# Designing a minibinder for a BolA family regulator

The target is a bacterial transcriptional regulator of the BolA family. Its site combines a helical face with the exposed edge of a β-sheet.

Target sequence: METKLREAFQPTRLVIENVSGRHAGHASSPGTGESHFNALVVSEHFQGKSRVLRHRMVYEVLAEEIAGPIHALSLTLLAPGED

Starting minibinder, 94 residues: EERILFRYKIKTEHGTFELYIYILRDNKPVVLVEASSEFSVKLVKENGKLTVITKYKGSSKILSFDPDDFDDEEDLAELIVAAVEFSIRALEAQ

This is the structural model for those sequences.
Amino acid sequence: METKLREAFQPTRLVIENVSGRHAGHASSPGTGESHFNALVVSEHFQGKSRVLRHRMVYEVLAEEIAGPIHALSLTLLAPGED
Amino acid sequence: EERILFRYKIKTEHGTFELYIYILRDNKPVVLVEASSEFSVKLVKENGKLTVITKYKGSSKILSFDPDDFDDEEDLAELIVAAVEFSIRALEAQ
């Protein structure tokens, strides 16, 4: 996930938080410990792009991870100066 | 109270489903899916994030994003649809 995001977007800021171990009273994780992520991506590639397009760009880059190990993904996608 | 309705078609391997997205005051979206035991969508707003839970054929994917800072209600609706479409694509790939 991190490598793909860095290669695709050259982010000025990238924060990835694995929250698979934070069971806030929810149902069980898929069991790998690599299934629940929060990601903040700040990139010039998002400048002038709609929220929908930014999300679609990231969904395409991470399509294999979303189809596979990632069960839950929370995204915050910003252009520089929006954070 | 006034609401804005958006209607989308979601194509899947098991047919096309209609997704109705209502945007209520305070930008609170509500999703209704045409009746199907194989496909449902649930929205949860928590901690400033909108979480889209897509269930398809007994499995689910969860995609969340910040619902604020959209240009208008249609952009929010389209973002929900994007989350649903990609969740279906991911679940069909399994």

The binder pairs its sixth strand with target H71–L75 and lays its helix across target V52–A67. Mutations are always in the binder, and target residues are marked as such. All structures and effects come from comparing computer predictions, not from measurement.

## 1. L63M, L79E, F86N

Binder L63 touches target Y59, L79 meets target V52 and H55, and F86 covers target Y59, E60 and A63. What happens with methionine, glutamate and asparagine in their places?

Prediction: A large loss, with no reliable bound arrangement. Two hydrophobic contact residues turn polar at once, which probably undermines the helix interface.

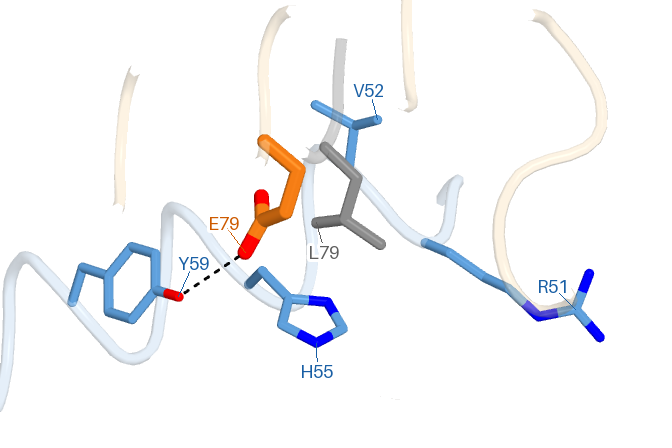
L79E near target R51, V52, H55 and Y59, with the old side chain gray, the new one orange and target residues blue. Throughout, dashed lines are the polar contacts of just the one model drawn; a bond that most other predictions lack is treated as absent in the text.

## 2. K49R, F65Y, D68I

Binder K49 hydrogen-bonds to target L75 and T76, F65 rests against target H55, and D68 has no lasting partner. How do these substitutions fare?

Prediction: The variant falls far behind in silico. R49 adds a hydrogen bond to target S74 and Y65 one to target Y59, while I68 finds no partner. The contacts do not explain the loss.

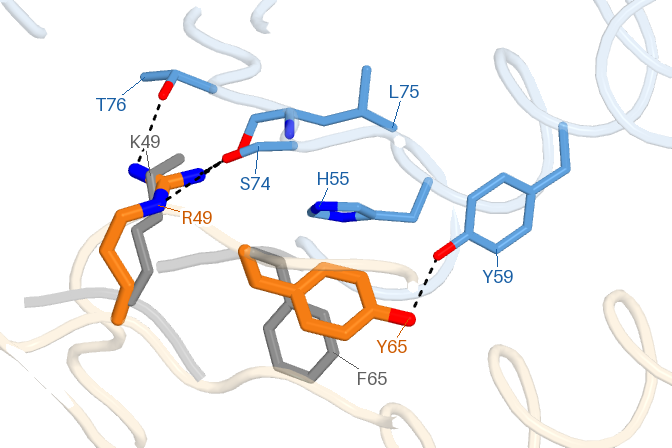
K49R and F65Y with target H55, Y59, S74, L75 and T76.

## 3. V30S, S40R

Neither of these strand residues engages the target. Does changing them matter?

Prediction: Essentially no change. Both replacements also stay clear of the interface, and the starting design remains the current lead.

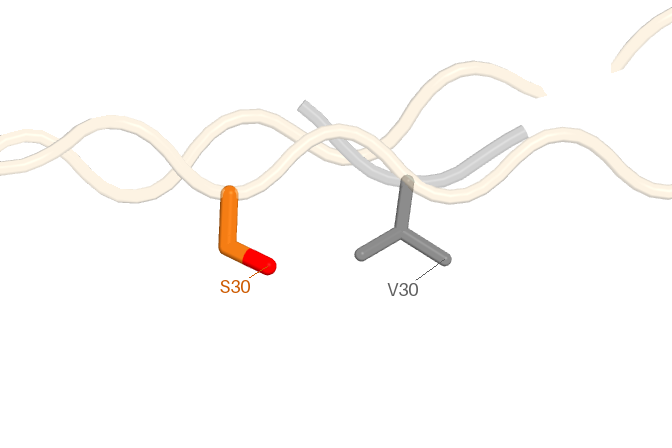
V30S, with the old binder laid onto the new pose and no target residue close enough to draw.

## 4. F17A, D66P, A82L

Binder F17 makes no target contact, D66 grazes target L75, and A82 touches target R56. What does this combination do?

Prediction: The variant is predicted to bind more tightly and becomes the current lead. L82 spans target H55, R56 and Y59, and P66 meets target T76. The added nonpolar contact plausibly outweighs losing binder K49's hydrogen bonds to target L75 and T76 and the salt bridge from binder E85 to target R56. No single mutation can be credited.

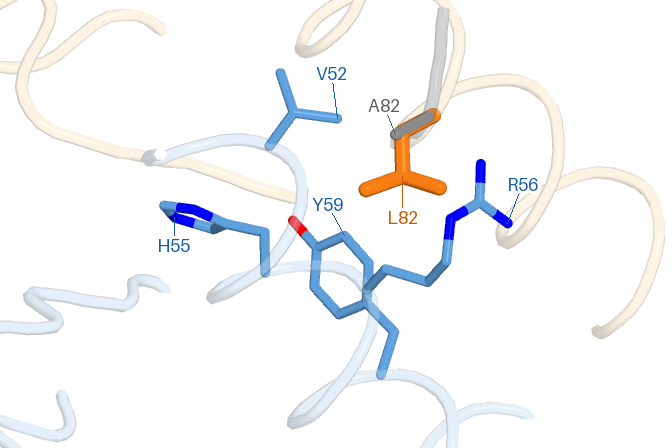
A82L with target V52, H55, R56 and Y59.

## 5. S64W, R89N

Binder S64 lies against target S74 and pairs its backbone with target L73 and L75. R89 forms a salt bridge with target E60. What follows from tryptophan and asparagine here?

Prediction: A large predicted loss. W64 reaches target H36 and A72 but gives up the backbone bond to target L75, and N89 loses the salt bridge. The bulky ring may disturb the strand pairing.

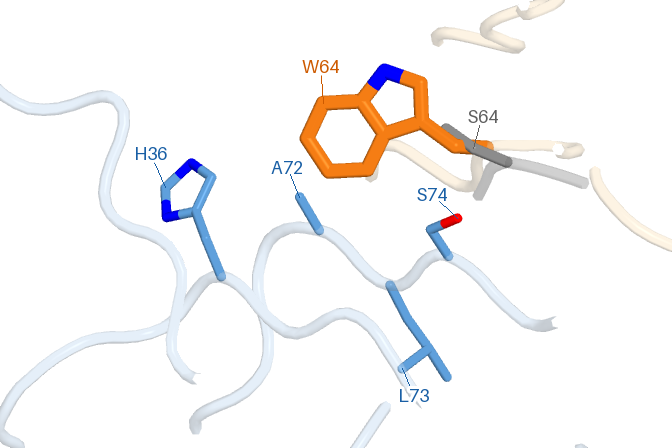
S64W with target H36, A72, L73 and S74.

## 6. L63V, E85H

Binder L63 contacts target Y59, while E85 only brushes target R56. How do valine and histidine compare?

Prediction: They come out behind in the prediction. V63 still touches target Y59, and H85 has no partner. The shorter valine may fill its space less well, or removing a negative charge near target R56 may hurt.

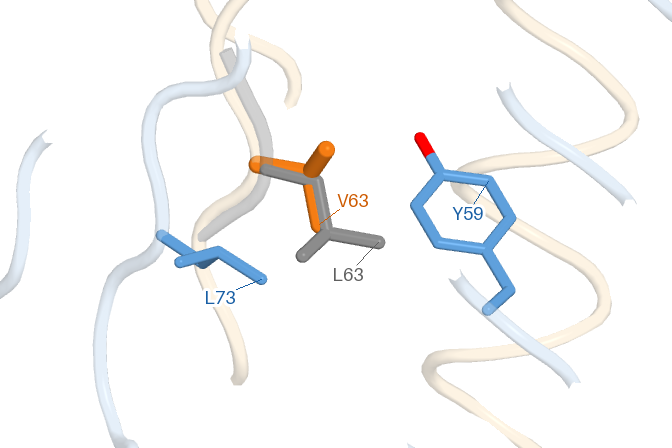
L63V with target Y59 and L73.

## 7. S64Q, L82Y

Binder S64 sits in the paired strand, and L82 contacts target H55, R56 and Y59. What if both grow?

Prediction: The variant is predicted to bind much more weakly. Q64 keeps the backbone pairing and adds a hydrogen bond to target S74, but Y82 loses target H55. Binder I62, R89 and Q94 also lose contacts, suggesting that the extra bulk shifts the fit.

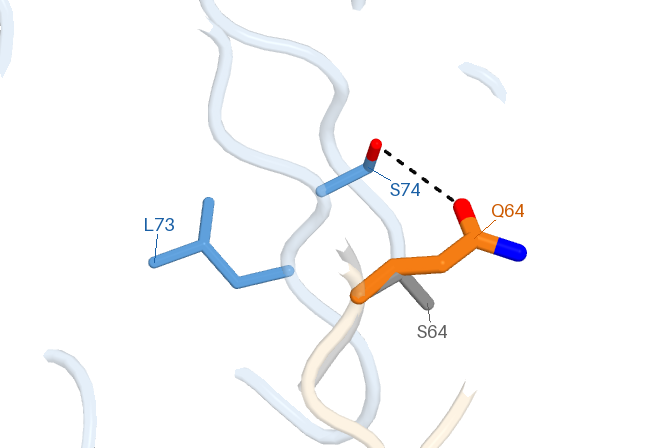
S64Q with target L73 and S74.

## 8. L32R, L43V, L79V

Of these binder leucines, only L79 meets the target, at V52 and H55. What is the effect of replacing all three?

Prediction: The variant finishes level with the current lead and is not kept. V79 holds both contacts, so a smaller hydrophobic residue appears sufficient. R32 and V43 make none.

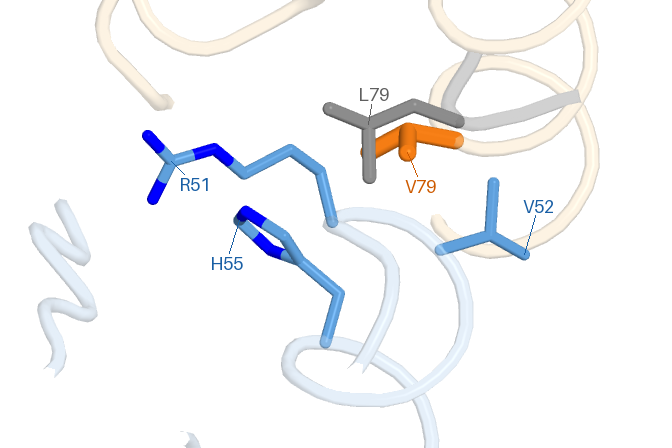
L79V with target R51, V52 and H55.

## 9. F70A, R89E, A93P

Binder F70 grazes target R51, R89 pairs with target E60, and A93 brushes target A67. How does the interface respond?

Prediction: The variant underperforms in silico. A70 remains marginal, E89 and P93 have no partners, and binder Q94 loses its hydrogen bond to target A67. Proline may fray the helix end, and glutamate may be repelled by target E60.

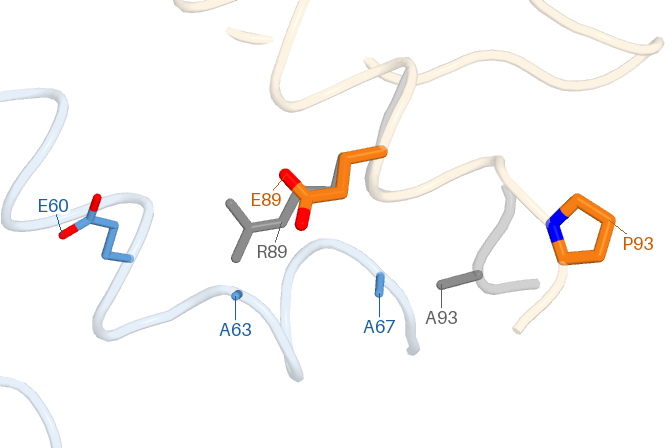
R89E and A93P with target E60, A63 and A67.

## 10. S64L, A90Y

Binder S64 pairs with the target strand, and A90 nestles against target I66 and A67. What do larger, more hydrophobic residues bring?

Prediction: A large predicted loss. L64 touches only target A72, its backbone bonds gone, and binder S60 and I62 lose hydrogen bonds too. Y90 contacts target A67 and G68 instead. All three enlargements of S64 accompany large losses, hinting at limited room, though none is tested alone.

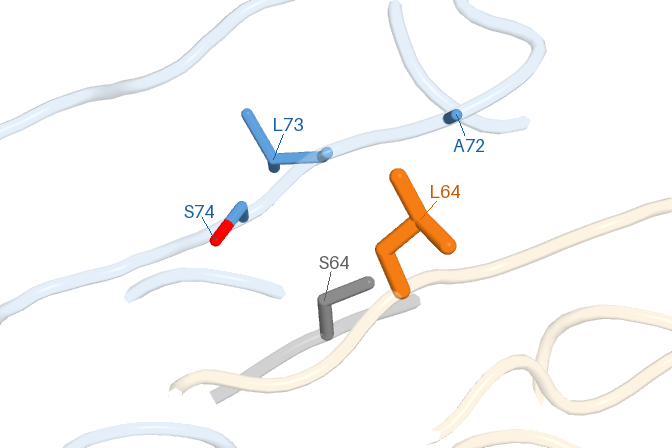
S64L with target A72, L73 and S74.

## 11. I62A, L82R

Binder I62 touches target H71 and A72 and pairs with the target backbone. L82 lies across target H55, R56 and Y59. How do alanine and arginine perform?

Prediction: Far behind the current lead in silico. A62 preserves the backbone bonds but no longer rests against target H71. R82 loses target H55 and Y59 and brings positive charge beside target R56. Lost packing and repulsion probably both contribute.

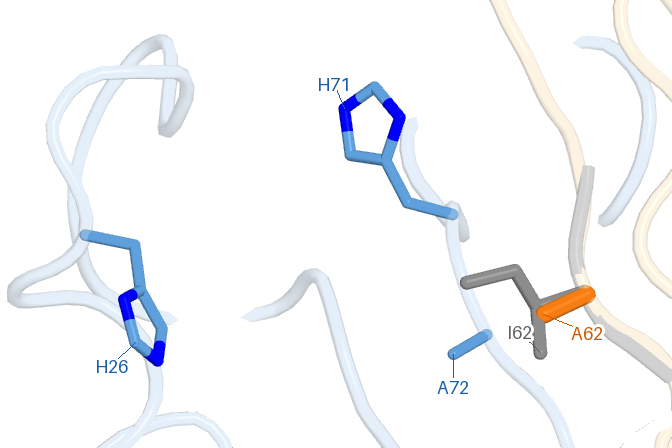
I62A with target H26, H71 and A72.

## 12. T54V, S60E, F86T

Binder T54 has no target partner, S60 makes a backbone hydrogen bond to target H71, and F86 now covers target Y59 and E60. Does this trio shift the balance?

Prediction: Not appreciably, so the current lead stays. Binder E60 hydrogen-bonds to target H71, and T86 touches target Y59 and I66. These contacts may offset the loss of binder R89's salt bridge and binder I62's packing against target H71.

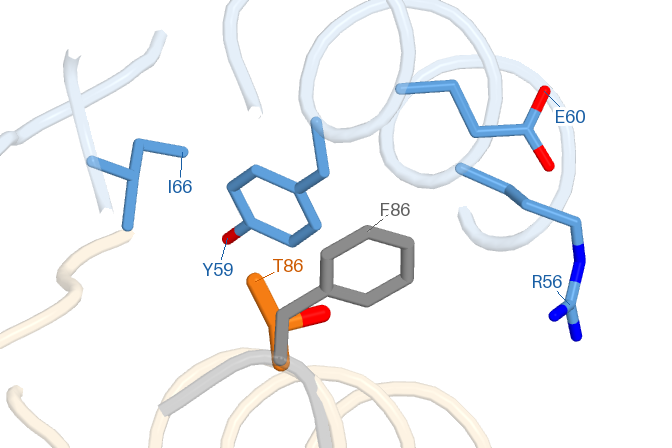
F86T with target R56, Y59, E60 and I66.

## 13. P66L, R89N

Binder P66 rests on target T76, and R89 bridges to target E60. What happens when both are replaced?

Prediction: A draw, and neither mutation is kept. L66, which has the amide hydrogen that proline lacks, forms a backbone bond with target L75, while binder P67 engages target R51. The salt bridge disappears without a net cost, which suggests S64W is the main problem in variant 5.

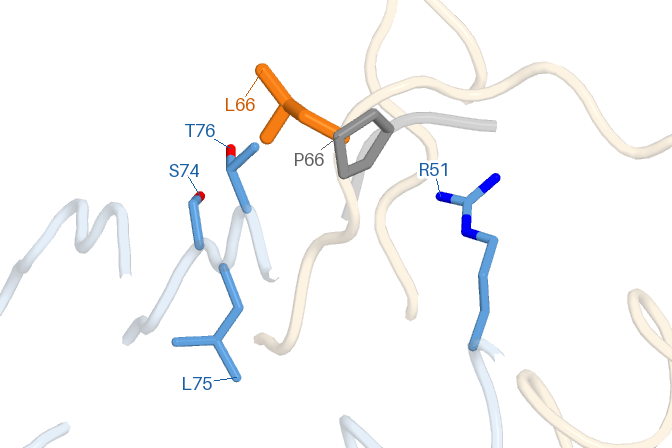
P66L with target R51, S74, L75 and T76.

## 14. F65N, E85R, Q94R

Binder F65 lies against target H55, E85 skims target R56, and Q94 hydrogen-bonds to the backbone of target A67. How does a more polar, more positive set do?

Prediction: It is predicted to bind more weakly. N65 still meets target H55 but offers less nonpolar surface, R85 has no partner, and R94 loses the hydrogen bond. Any of these could contribute.

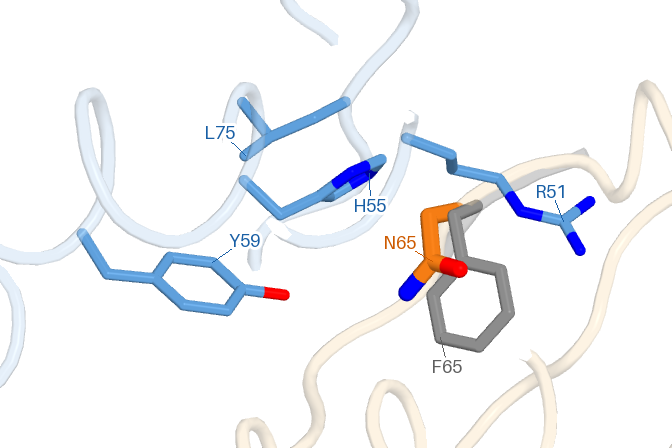
F65N with target R51, H55, Y59 and L75.

## 15. E1Q, F86T

Binder E1 makes no target contact, and F86 touches target Y59 and E60. Where does this pair land?

Prediction: It comes out ahead in the prediction and becomes the current lead. T86 contacts target Y59 and I66, Q1 contacts nothing, and binder R89's salt bridge is lost. Compact threonine may suit this spot, but F86T also appears in the neutral variant 12, so its benefit is uncertain.

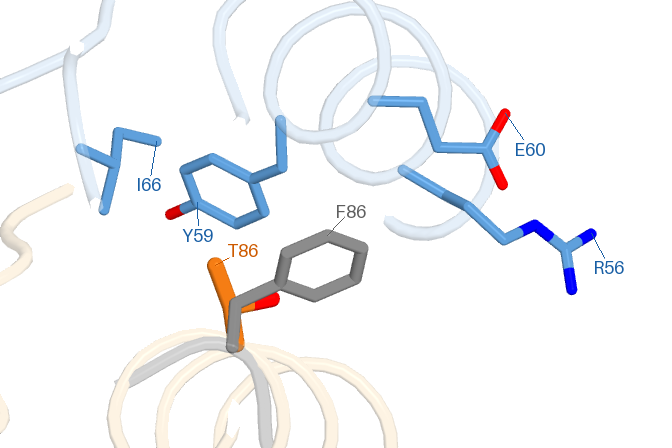
F86T with target R56, Y59, E60 and I66.

## 16. L63R, D69E

Binder L63 leans on target Y59, and D69 grazes target R51. What comes of arginine and glutamate?

Prediction: The variant underperforms badly in silico. R63 keeps target Y59 and hydrogen-bonds to the backbone of target H71, and E69 engages target R51. However, binder I62, T86 and Q94 all lose contacts. A long, charged side chain near target I66 and L73 probably fits poorly.

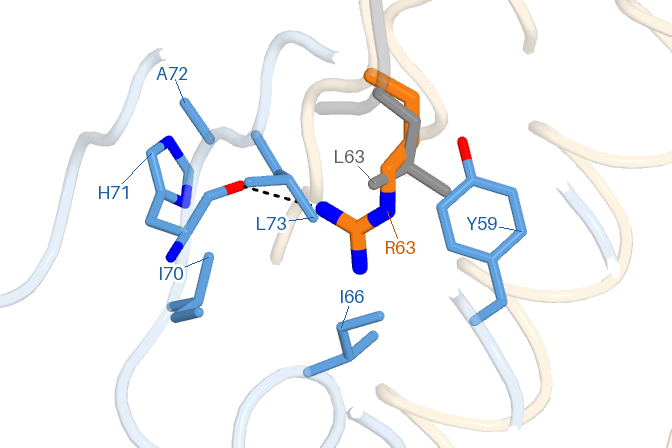
L63R with target Y59, I66, I70, H71, A72 and L73.

## 17. E74R, L79V

Binder E74 has no target partner, while L79 touches target V52 and H55. What does a charge reversal plus a shorter side chain do?

Prediction: Little changes, and the current lead stands. R74 stays uninvolved, and V79 again keeps both contacts.

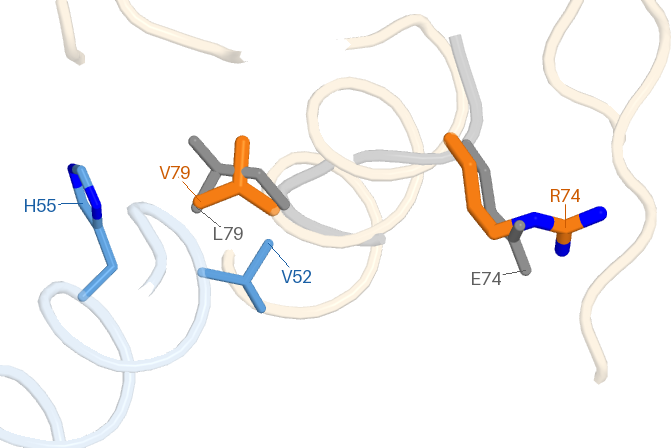
L79V and E74R with target V52 and H55.

## 18. V41A, L79V, V84A

Binder V41 and V84 do not engage the target, whereas L79 meets target V52 and H55. What if all three shrink?

Prediction: A predicted loss. V79 keeps its partners and adds target R51, while binder I62 loses its packing against target H71. Since L79V appears in two neutral variants, the alanines are likelier causes, perhaps by loosening the binder's own fold.

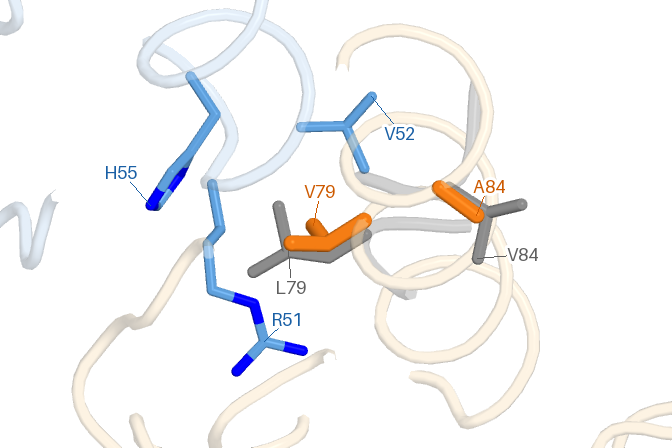
L79V and V84A with target R51, V52 and H55.

## 19. L32R, V33L, E34H

None of these consecutive binder residues contacts the target. Does rewriting the stretch have an effect?

Prediction: No real difference. The replacements make no target contacts either, and they are not kept.

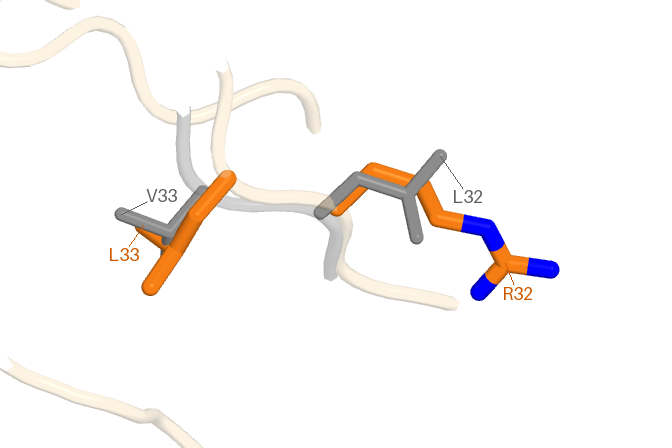
L32R and V33L, with no target residue close enough to draw.

## What this target wants from a binder

The best design is variant 15, which carries E1Q, F17A, D66P, A82L and F86T. It is predicted to bind more tightly than the start, with a confidently modelled interface.

Final sequence: QERILFRYKIKTEHGTAELYIYILRDNKPVVLVEASSEFSVKLVKENGKLTVITKYKGSSKILSFPPDDFDDEEDLAELIVLAVETSIRALEAQ

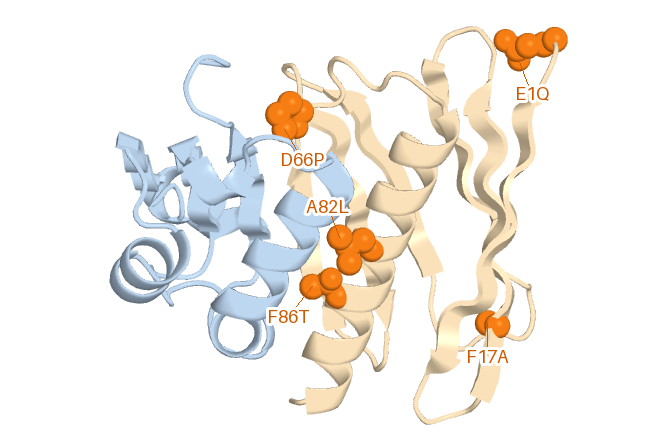
The final complex, with the target pale blue, the binder pale orange and side chains that differ from the start as orange spheres.

The predictions favor an intact strand pairing, with binder S60, I62 and S64 bonded to target H71, L73 and L75, and binder K61 reaching the backbone of target I66, G68 and I70. Along this strand they favor a small residue at 64 and hydrophobic ones at 62, 63 and 65, with leucine at 63 against target Y59.

On the binder helix, they favor moderate, uncharged side chains: leucine or valine at 79 against target V52 and H55, leucine at 82 across target H55, R56 and Y59, threonine or phenylalanine at 86, and alanine at 90. Binder Q94's hydrogen bond to target A67 seems worth preserving, while the salt bridge to target E60 appears dispensable.

Because mutations come in groups, these preferences are inferences. The predictions argue against bulk at binder positions 64 and 90, charge at 63, 79 or 82, tyrosine at 82, proline at 93, and trimming V41 and V84 together. Extra hydrogen bonds alone are no assurance of a predicted gain.